The target is a GyrI-like domain-containing protein from Azospirillum.

Target sequence: MPDVVLRDLPALRLTGFQHRGPYQQIGATFDRLMAWAGEHGLVGPQTRCFGVYYDNPRVVAPESLRAFAGLSLDSSAVPDGGAVTVDLPAGRHAVLTHKGPYAGLQATYLWFYDTWIPQSGEKPDPERPSYEEYLNNPRDLPPEEWLTHIAAPLR

Starting minibinder: SEEDRQTYADLAERYETLDRGIQAVEARLARAPSEDDRYILRLLEGFREEKREAMEALVEEVRAR

Backbone model:
Amino acid sequence: MPDVVLRDLPALRLTGFQHRGPYQQIGATFDRLMAWAGEHGLVGPQTRCFGVYYDNPRVVAPESLRAFAGLSLDSSAVPDGGAVTVDLPAGRHAVLTHKGPYAGLQATYLWFYDTWIPQSGEKPDPERPSYEEYLNNPRDLPPEEWLTHIAAPLR
Amino acid sequence: SEEDRQTYADLAERYETLDRGIQAVEARLARAPSEDDRYILRLLEGFREEKREAMEALVEEVRAR
Repeated sequence: MPDVVLRDLPALRLTGFQHRGPYQQIGATFDRLMAWAGEHGLVGPQTRCFGVYYDNPRVVAPESLRAFAGLSLDSSAVPDGGAVTVDLPAGRHAVLTHKGPYAGLQATYLWFYDTWIPQSGEKPDPERPSYEEYLNNPRDLPPEEWLTHIAAPLR
Repeated sequence: SEEDRQTYADLAERYETLDRGIQAVEARLARAPSEDDRYILRLLEGFREEKREAMEALVEEVRAR
């Protein structure tokens, strides 16, 4: 089970594309994001990549789920092509490191909310979304070595 | 099946989207060397190959039914 670290995380501004529908389909939105960013020369080794998940898939119908695929870019200008910005508020989070394939993330979230949260004395903050940062390039590593930070908002 | 056709169509669309991004990066690299553009190109080529592989696997699965 991953270690959980409590952090005050800074606000983030992300540039990218909204995703509506089953979260399993967000790969298409990330493909669009990466192609757009490549077209505009926006990606390098320092670029941070995020998925923001606004809804709980255990209670919201798949067709109504909201997410955002985005990059933390240095430029204040947003090139055209349909990309938008979103702001994530600063605040207290539980931070988890998930190592392994993305298919394993569901089990990590289930453990966190069903086991860790009840035993921790912490309370989730429903007014802020959870988000994931994808820390390494899946092209260069086998799936067992992929690292994802999960930032779960706490009150 | 209809689900198989839709899955293939979705993968093909993602492939074409990535291919357009690749072409743009390649055009830029042809005009000027850039390590960031080489990094982006490698990344996009990997994503495009994943879609090609997924499409090929789907065809083989359907043929085996």

All structures and binding effects described here are computed, and none has been measured.

Q: What happens when the binder takes R to Q at position 14 and R to M at position 42?

A: The mutant is predicted to be strongly deleterious, so the starting design stays. In that design, R14 on the first helix lies against the target's G27 and A28 and forms a salt bridge with its D31, while R42 on the second helix pairs with the target's D140. The mutant cannot be placed reliably. Both edits remove a positive charge facing an aspartate, but their effects cannot be separated.

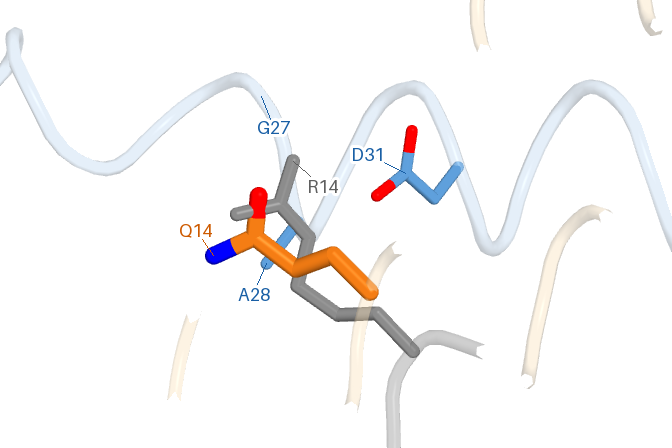
R to Q at binder position 14 near target G27, A28 and D31, with the old side chain gray, the new one orange and target residues blue. In every panel, a dashed line is a polar contact in that particular model; some don't hold up in repeat predictions, and the text doesn't count them.

Q: What about R to K at position 14, L to F at position 43 and F to L at position 47?

A: Together they are predicted to be highly deleterious, and are dropped. The binder's L43 rests against the target's N137, and its F47 against the target's M34; the mutant has no dependable binding position. Lysine keeps the charge at 14 but lacks arginine's flat, hydrogen-bonding tip, and the other edits redistribute bulk along the second helix. Any of these could matter.

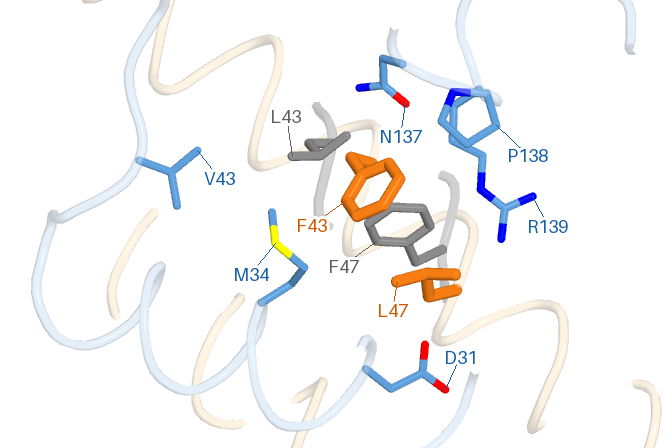
L to F at 43 and F to L at 47, with target M34, V43 and N137 to R139.

Q: How does the binder fare with L to R at position 18 and L to M at position 43?

A: This pair is predicted to be very deleterious and is not kept. The binder's L18 originally lies against the target's D31. An arginine might seem a natural partner for that acid, but no credible complex emerges. One possibility is crowding, since the binder's R14 and K51 already pair with it.

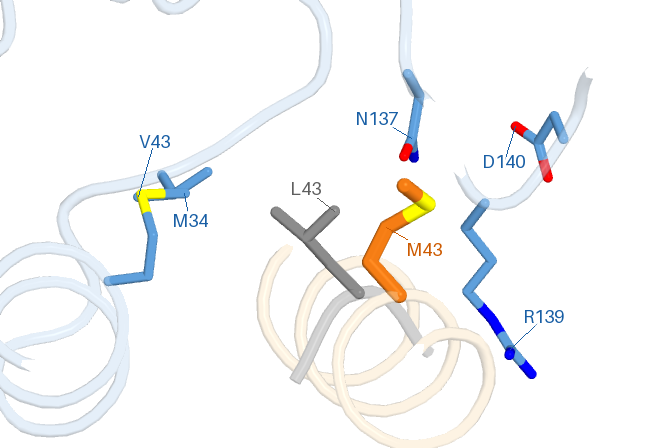
L to M at 43, overlaid on the earlier pose, with target M34, V43, N137, R139 and D140.

Q: What follows from R to G at position 28 and I to M at position 40?

A: A large deleterious effect is predicted, and the starting design stands. The binder's R28 hydrogen-bonds to the backbone of the target's G38 and E39, and its I40 sits against the target's G38 and V43. The mutant's placement is uncertain. Glycine gives up those bonds and tends to loosen a helix, while methionine is longer and more flexible than isoleucine.

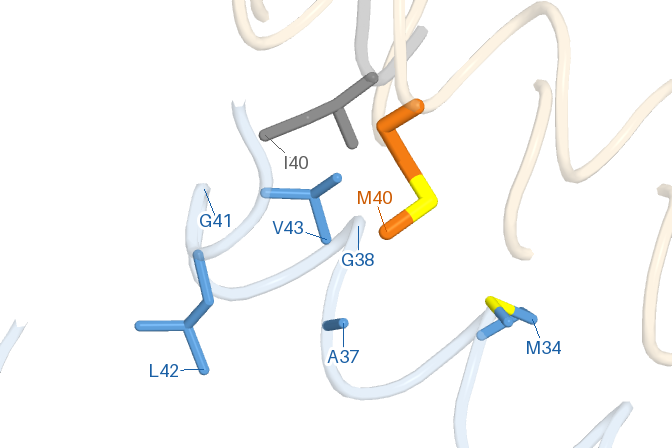
I to M at 40, with target M34, G38 and G41 to V43.

Q: Suppose the edits are R to H at position 14, G to N at position 21 and F to V at position 47?

A: They are predicted to be severely deleterious and are discarded. No clear binding mode remains. Histidine is short and mostly uncharged, probably a poor substitute for arginine beside the target's D31. Asparagine adds bulk where the binder's G21 just grazes the target's A35, and valine offers the target's M34 less surface than phenylalanine does.

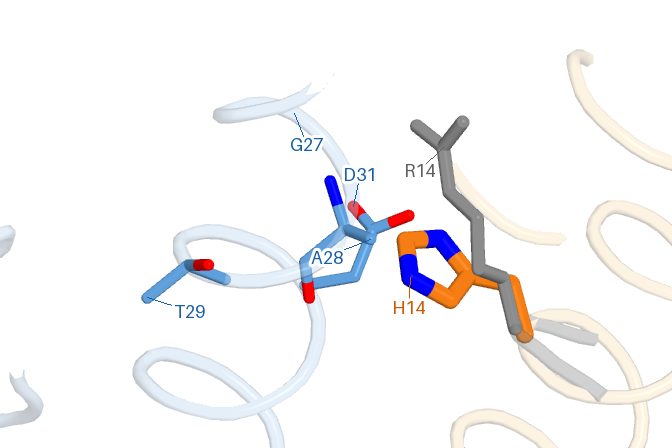
R to H at 14, overlaid on the earlier pose, with target G27 to T29 and D31.

Q: What comes of R to Y at position 42 and F to Y at position 47?

A: The mutant is predicted to be beneficial and becomes the best design so far. The binder's Y42 gives up the salt bridge to the target's D140 but hydrogen-bonds to that residue instead. It also lies along the target's R139, with a backbone hydrogen bond between them. The binder's Y47 keeps an aromatic ring on the target's M34. Engaging R139 is a plausible source of the gain, though neither edit is tested alone.

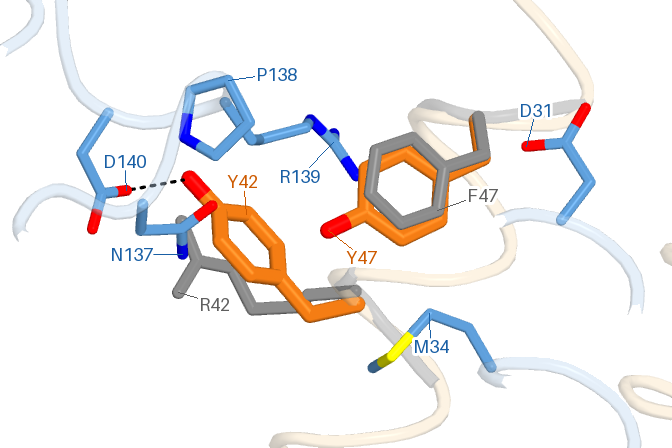
R to Y at 42 and F to Y at 47, with target D31, M34 and N137 to D140.

Q: With both tyrosines in place, what do D to Q at position 10, D to N at position 36 and E to Q at position 50 do?

A: The set is predicted to be strongly deleterious and is rejected. Binder position 10 has no lasting target contact before or after. The binder's N36 turns a faint contact into a hydrogen bond with the backbone of the target's V43, its Q50 brushes the target's P138 and W146, and its R14 settles against the target's D31. These contacts do not explain the loss.

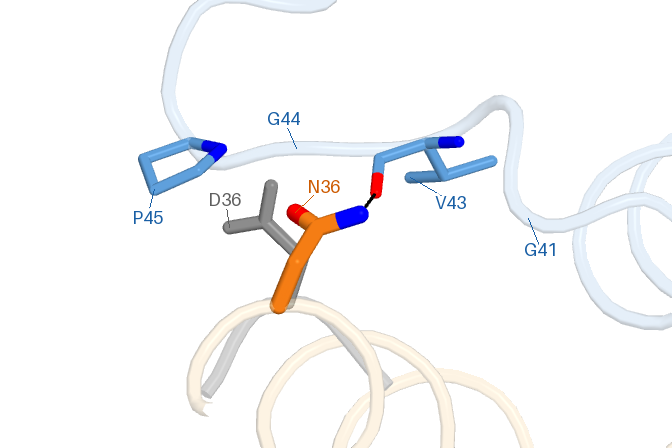
D to N at 36, with target G41 and V43 to P45.

Q: What is the effect of P to D at position 33 and Y to E at position 42?

A: It is predicted to be highly deleterious, and the best design so far is unchanged. The binder's P33 sits in the loop between the helices without steadily touching the target, so replacing it may alter the turn. Glutamate removes the ring that lies along the target's R139. With no trustworthy complex to inspect, the cause stays open.

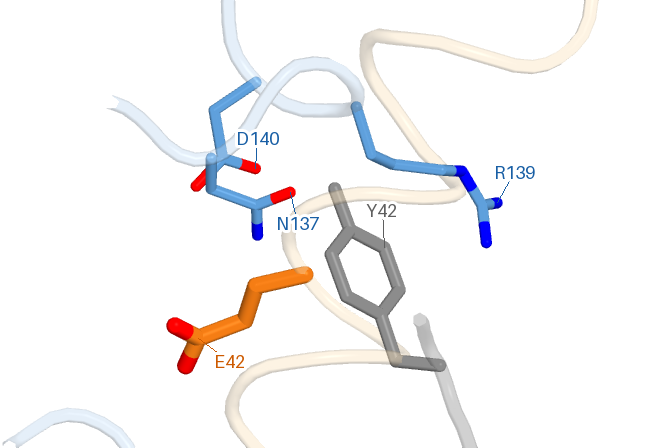
Y to E at 42, overlaid on the earlier pose, with target N137, R139 and D140.

Q: How about L to V at position 18, G to S at position 46 and K to E at position 51?

A: This mutant is predicted to be very deleterious and is set aside. It finds no convincing position on the target. The binder's K51 forms a salt bridge with the target's D31, and glutamate would put like charges together. Valine also shortens the side chain resting on that aspartate, and serine adds bulk where the binder's G46 skims the target's R139.

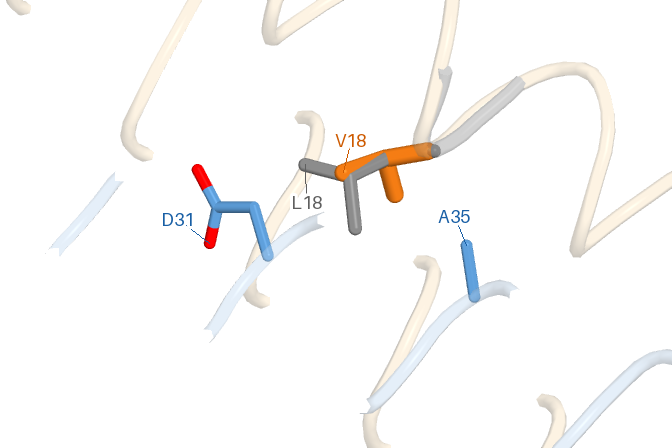
L to V at 18, overlaid on the earlier pose, with target D31 and A35.

Q: And L to A at position 18, G to P at position 21 and K to D at position 51?

A: Again the predicted effect is heavily deleterious, and nothing is kept. The complex is poorly defined. Alanine removes most of the side chain lying on the target's D31, and aspartate may repel that same residue. Proline is likely to kink the binder's first helix where it passes the target's A35 and E39.

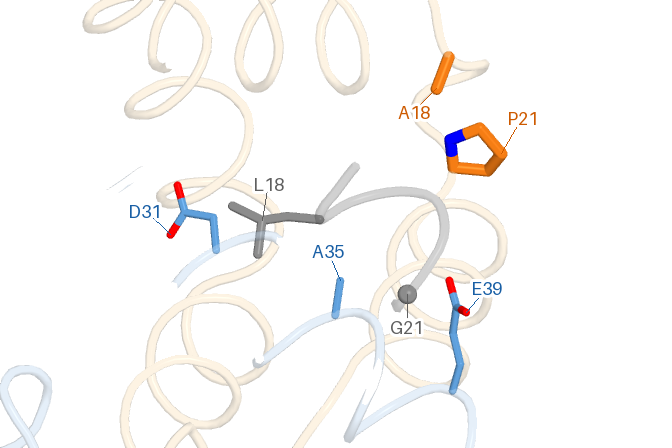
L to A at 18 and G to P at 21, overlaid on the earlier pose, with target D31, A35 and E39.

Q: What results from E to D at position 45 and K to M at position 51?

A: The pair is predicted to be strongly deleterious and is not adopted. Binder position 45 only grazes the target's R139 with either acid. The binder's M51 retains a faint touch on the target's D31 but no salt bridge. That is the visible loss, yet it need not be the cause, since aspartate at 45 also suits a helix less well than glutamate.

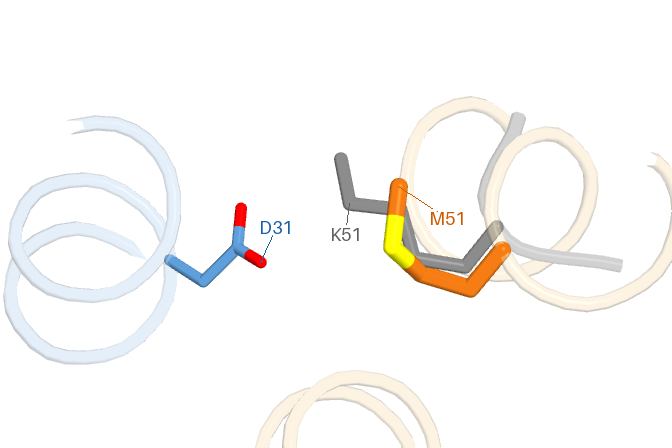
K to M at 51, with target D31.

Q: What if the binder has L to G at position 18 and E to G at position 45?

A: These edits are predicted to be severely deleterious and are dropped. The mutant has no reliable placement. It loses the leucine against the target's D31 and the light contact with the target's R139, and a new glycine in each helix may destabilize the binder itself.

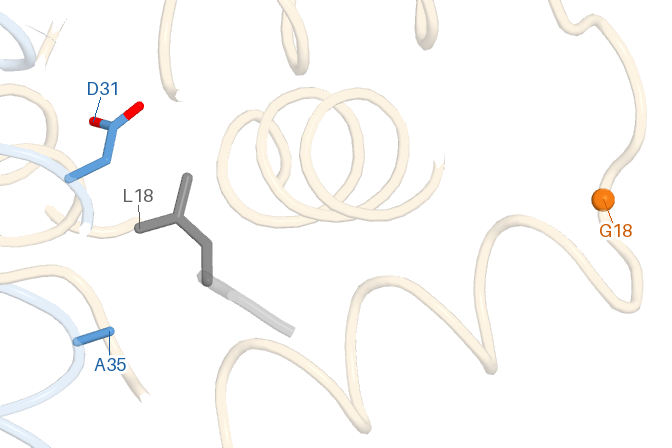
L to G at 18, overlaid on the earlier pose, with target D31 and A35.

Q: What do D to N at position 36, I to A at position 40 and E to Q at position 50 do together?

A: They are predicted to be beneficial, and all pass into the best design so far. The binder's N36 rests on the target's G44, and its Q50 lightly touches the target's P138. Its A40 keeps contact with the target's V43 but leaves G38. The binder's R28 trades its backbone hydrogen bonds for contact with the target's G41.

The edits at 36 and 50 also appeared in the deleterious mutant carrying Q10. The difference therefore lies in adding A40, keeping D10, or both. A small residue at 40 may let the helix sit more comfortably against the target's loop.

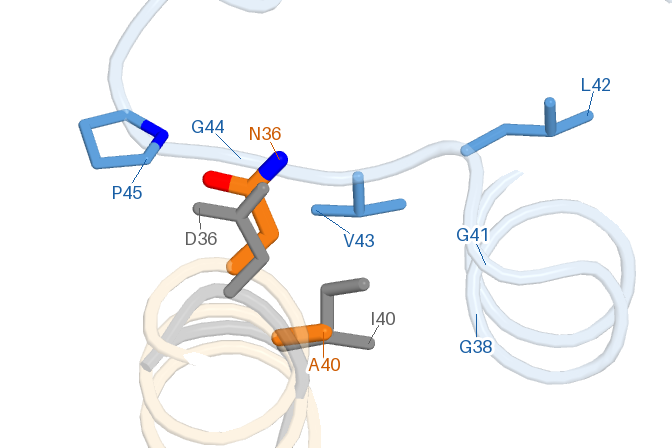
I to A at 40 and D to N at 36, with target G38 and G41 to P45.

Q: On this background, how do G to M at position 21 and Y to E at position 42 fare?

A: The combination is predicted to be highly deleterious and is discarded. No dependable complex forms in the prediction. Methionine may be too large where the binder's G21 passes close to the target's A35. The tyrosine's contacts with the target's R139 and D140 are also at stake, so neither edit can be singled out.

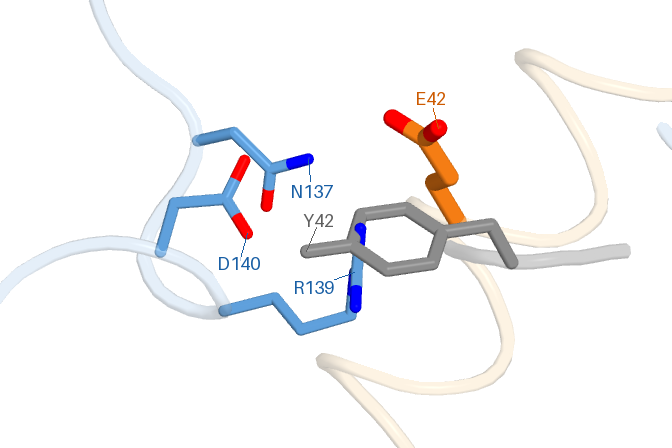
Y to E at 42, with target N137, R139 and D140.

Q: What happens with I to V at position 22, Y to E at position 42 and K to I at position 51?

A: This mutant is predicted to be beneficial and takes over as the best design so far. The binder's E42 loses the tyrosine's hydrogen bonds but still lies along the target's R139, now forming a salt bridge with it. Binder position 22 stays clear of the target. I51 gives up the salt bridge to the target's D31, while the binder's T17 comes to rest on that residue.

Glutamate at 42 is thus workable, which suggests its earlier failures depended on the accompanying edits. The salt bridge from 51 is dispensable here too, so its loss alone seems a weak explanation for the methionine result. No single edit can claim the gain.

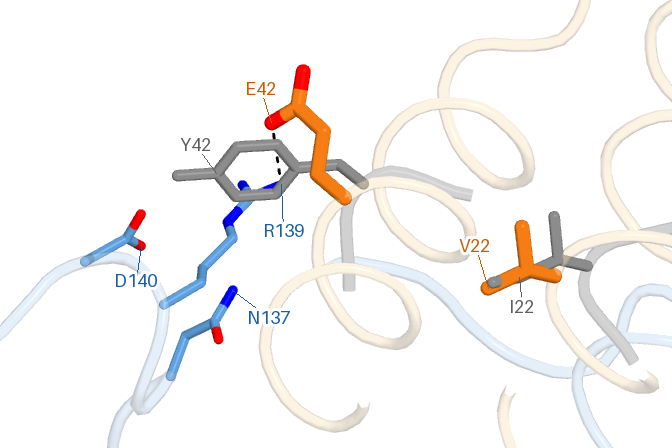
Y to E at 42 and I to V at 22, with target N137, R139 and D140.

Q: What about R to K at position 14 with Y to A at position 39?

A: A strongly deleterious effect is predicted, and both are rejected. The binder's R14 hydrogen-bonds to the backbone of the target's G27, lies against its G27, A28 and D31, and pairs with the aspartate's charge. The binder's Y39 covers the target's V43, G44 and P45. The mutant cannot be positioned with confidence, perhaps because both ends of the interface weaken at once.

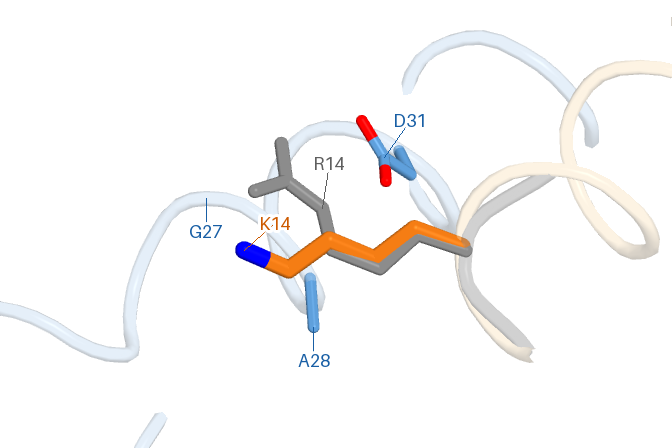
R to K at 14, overlaid on the earlier pose, with target G27, A28 and D31.

Q: How does the design respond to L to F at position 18 and L to R at position 43?

A: The edits are predicted to be very deleterious and are not carried forward. The binding mode becomes unclear. Phenylalanine may be too bulky against the target's D31. The binder's L43 lightly touches the target's M34, V43 and N137 to R139, so arginine would bring a positive charge into partly nonpolar surroundings, close to another arginine.

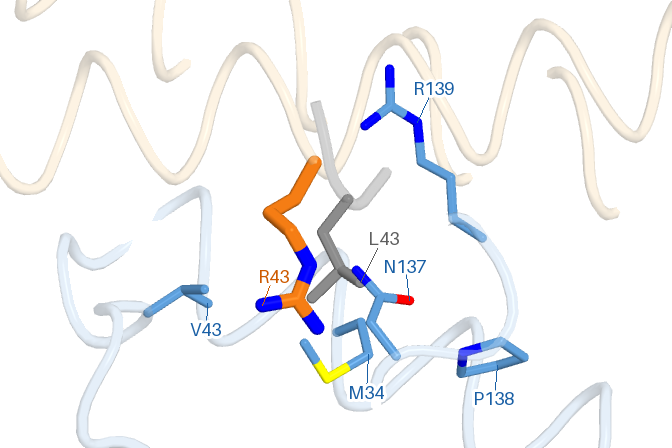
L to R at 43, with target M34, V43 and N137 to R139.

Q: What comes of A to L at position 24, Y to S at position 39 and E to S at position 42?

A: The mutant is predicted to be strongly deleterious, leaving the best design so far in place. The binder's L24 still meets the target's E39. Its S39 keeps the target's G44 and P45 but loses V43, and its S42 exchanges the target's R139 for hydrogen bonds to N137.

Elsewhere, the binder's R28 regains its backbone hydrogen bonds but no longer rests on the target's E39 and G41. The binder's E35 reaches the target's P45, and its T17 leaves D31. The new hydrogen bonds apparently do not make up for the lost side-chain coverage and salt bridge.

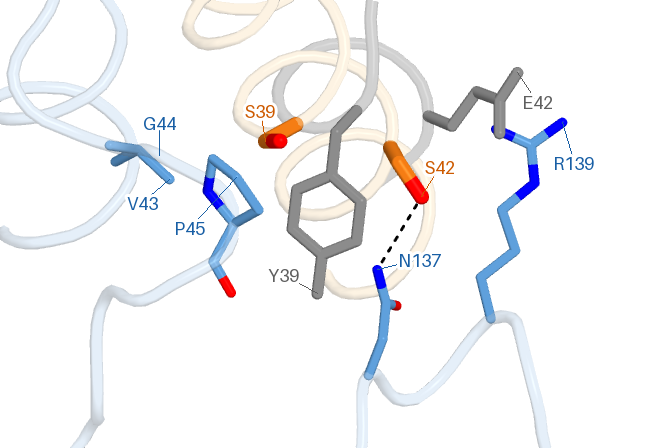
Y to S at 39 and E to S at 42, with target V43 to P45, N137 and R139.

Q: Which design is best overall?

A: It is the one carrying V22, N36, A40, E42, Y47, Q50 and I51. It is predicted to be far better than the start, with a confidently modelled interface.

Final sequence: SEEDRQTYADLAERYETLDRGVQAVEARLARAPSENDRYALELLEGYREQIREAMEALVEEVRAR

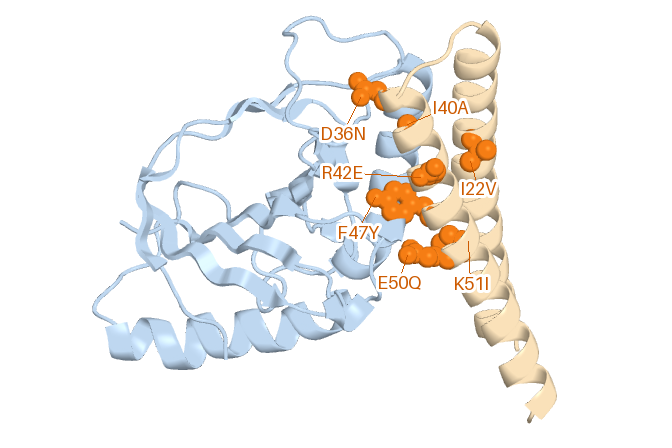
The final complex, with the target pale blue, the binder pale orange and side chains that differ from the start as orange spheres.

Q: What does this target want from a binder?

A: On the first helix, the predictions favor R14 and L18 around the target's D31, supported by T17. Every mutant replacing either fares much worse, though always with other edits present. The binder's A24, V25 and R28 cover the target's G38, E39 and G41.

On the second helix, they favor an aromatic Y39, with N36 and a small A40, against the target's V43 to P45. The binder's L44 and aromatic Y47 cover the target's M34, with Y47 also reaching P138. Position 42 does best with a side chain that engages the target's R139, either tyrosine or glutamate.

The predictions weigh against an acid at binder position 51, enlarging G21, replacing L43, shrinking the rings at 39 and 47, and adding glycine or proline within the helices. Since every mutant combines edits, these preferences are inferences from patterns rather than isolated effects.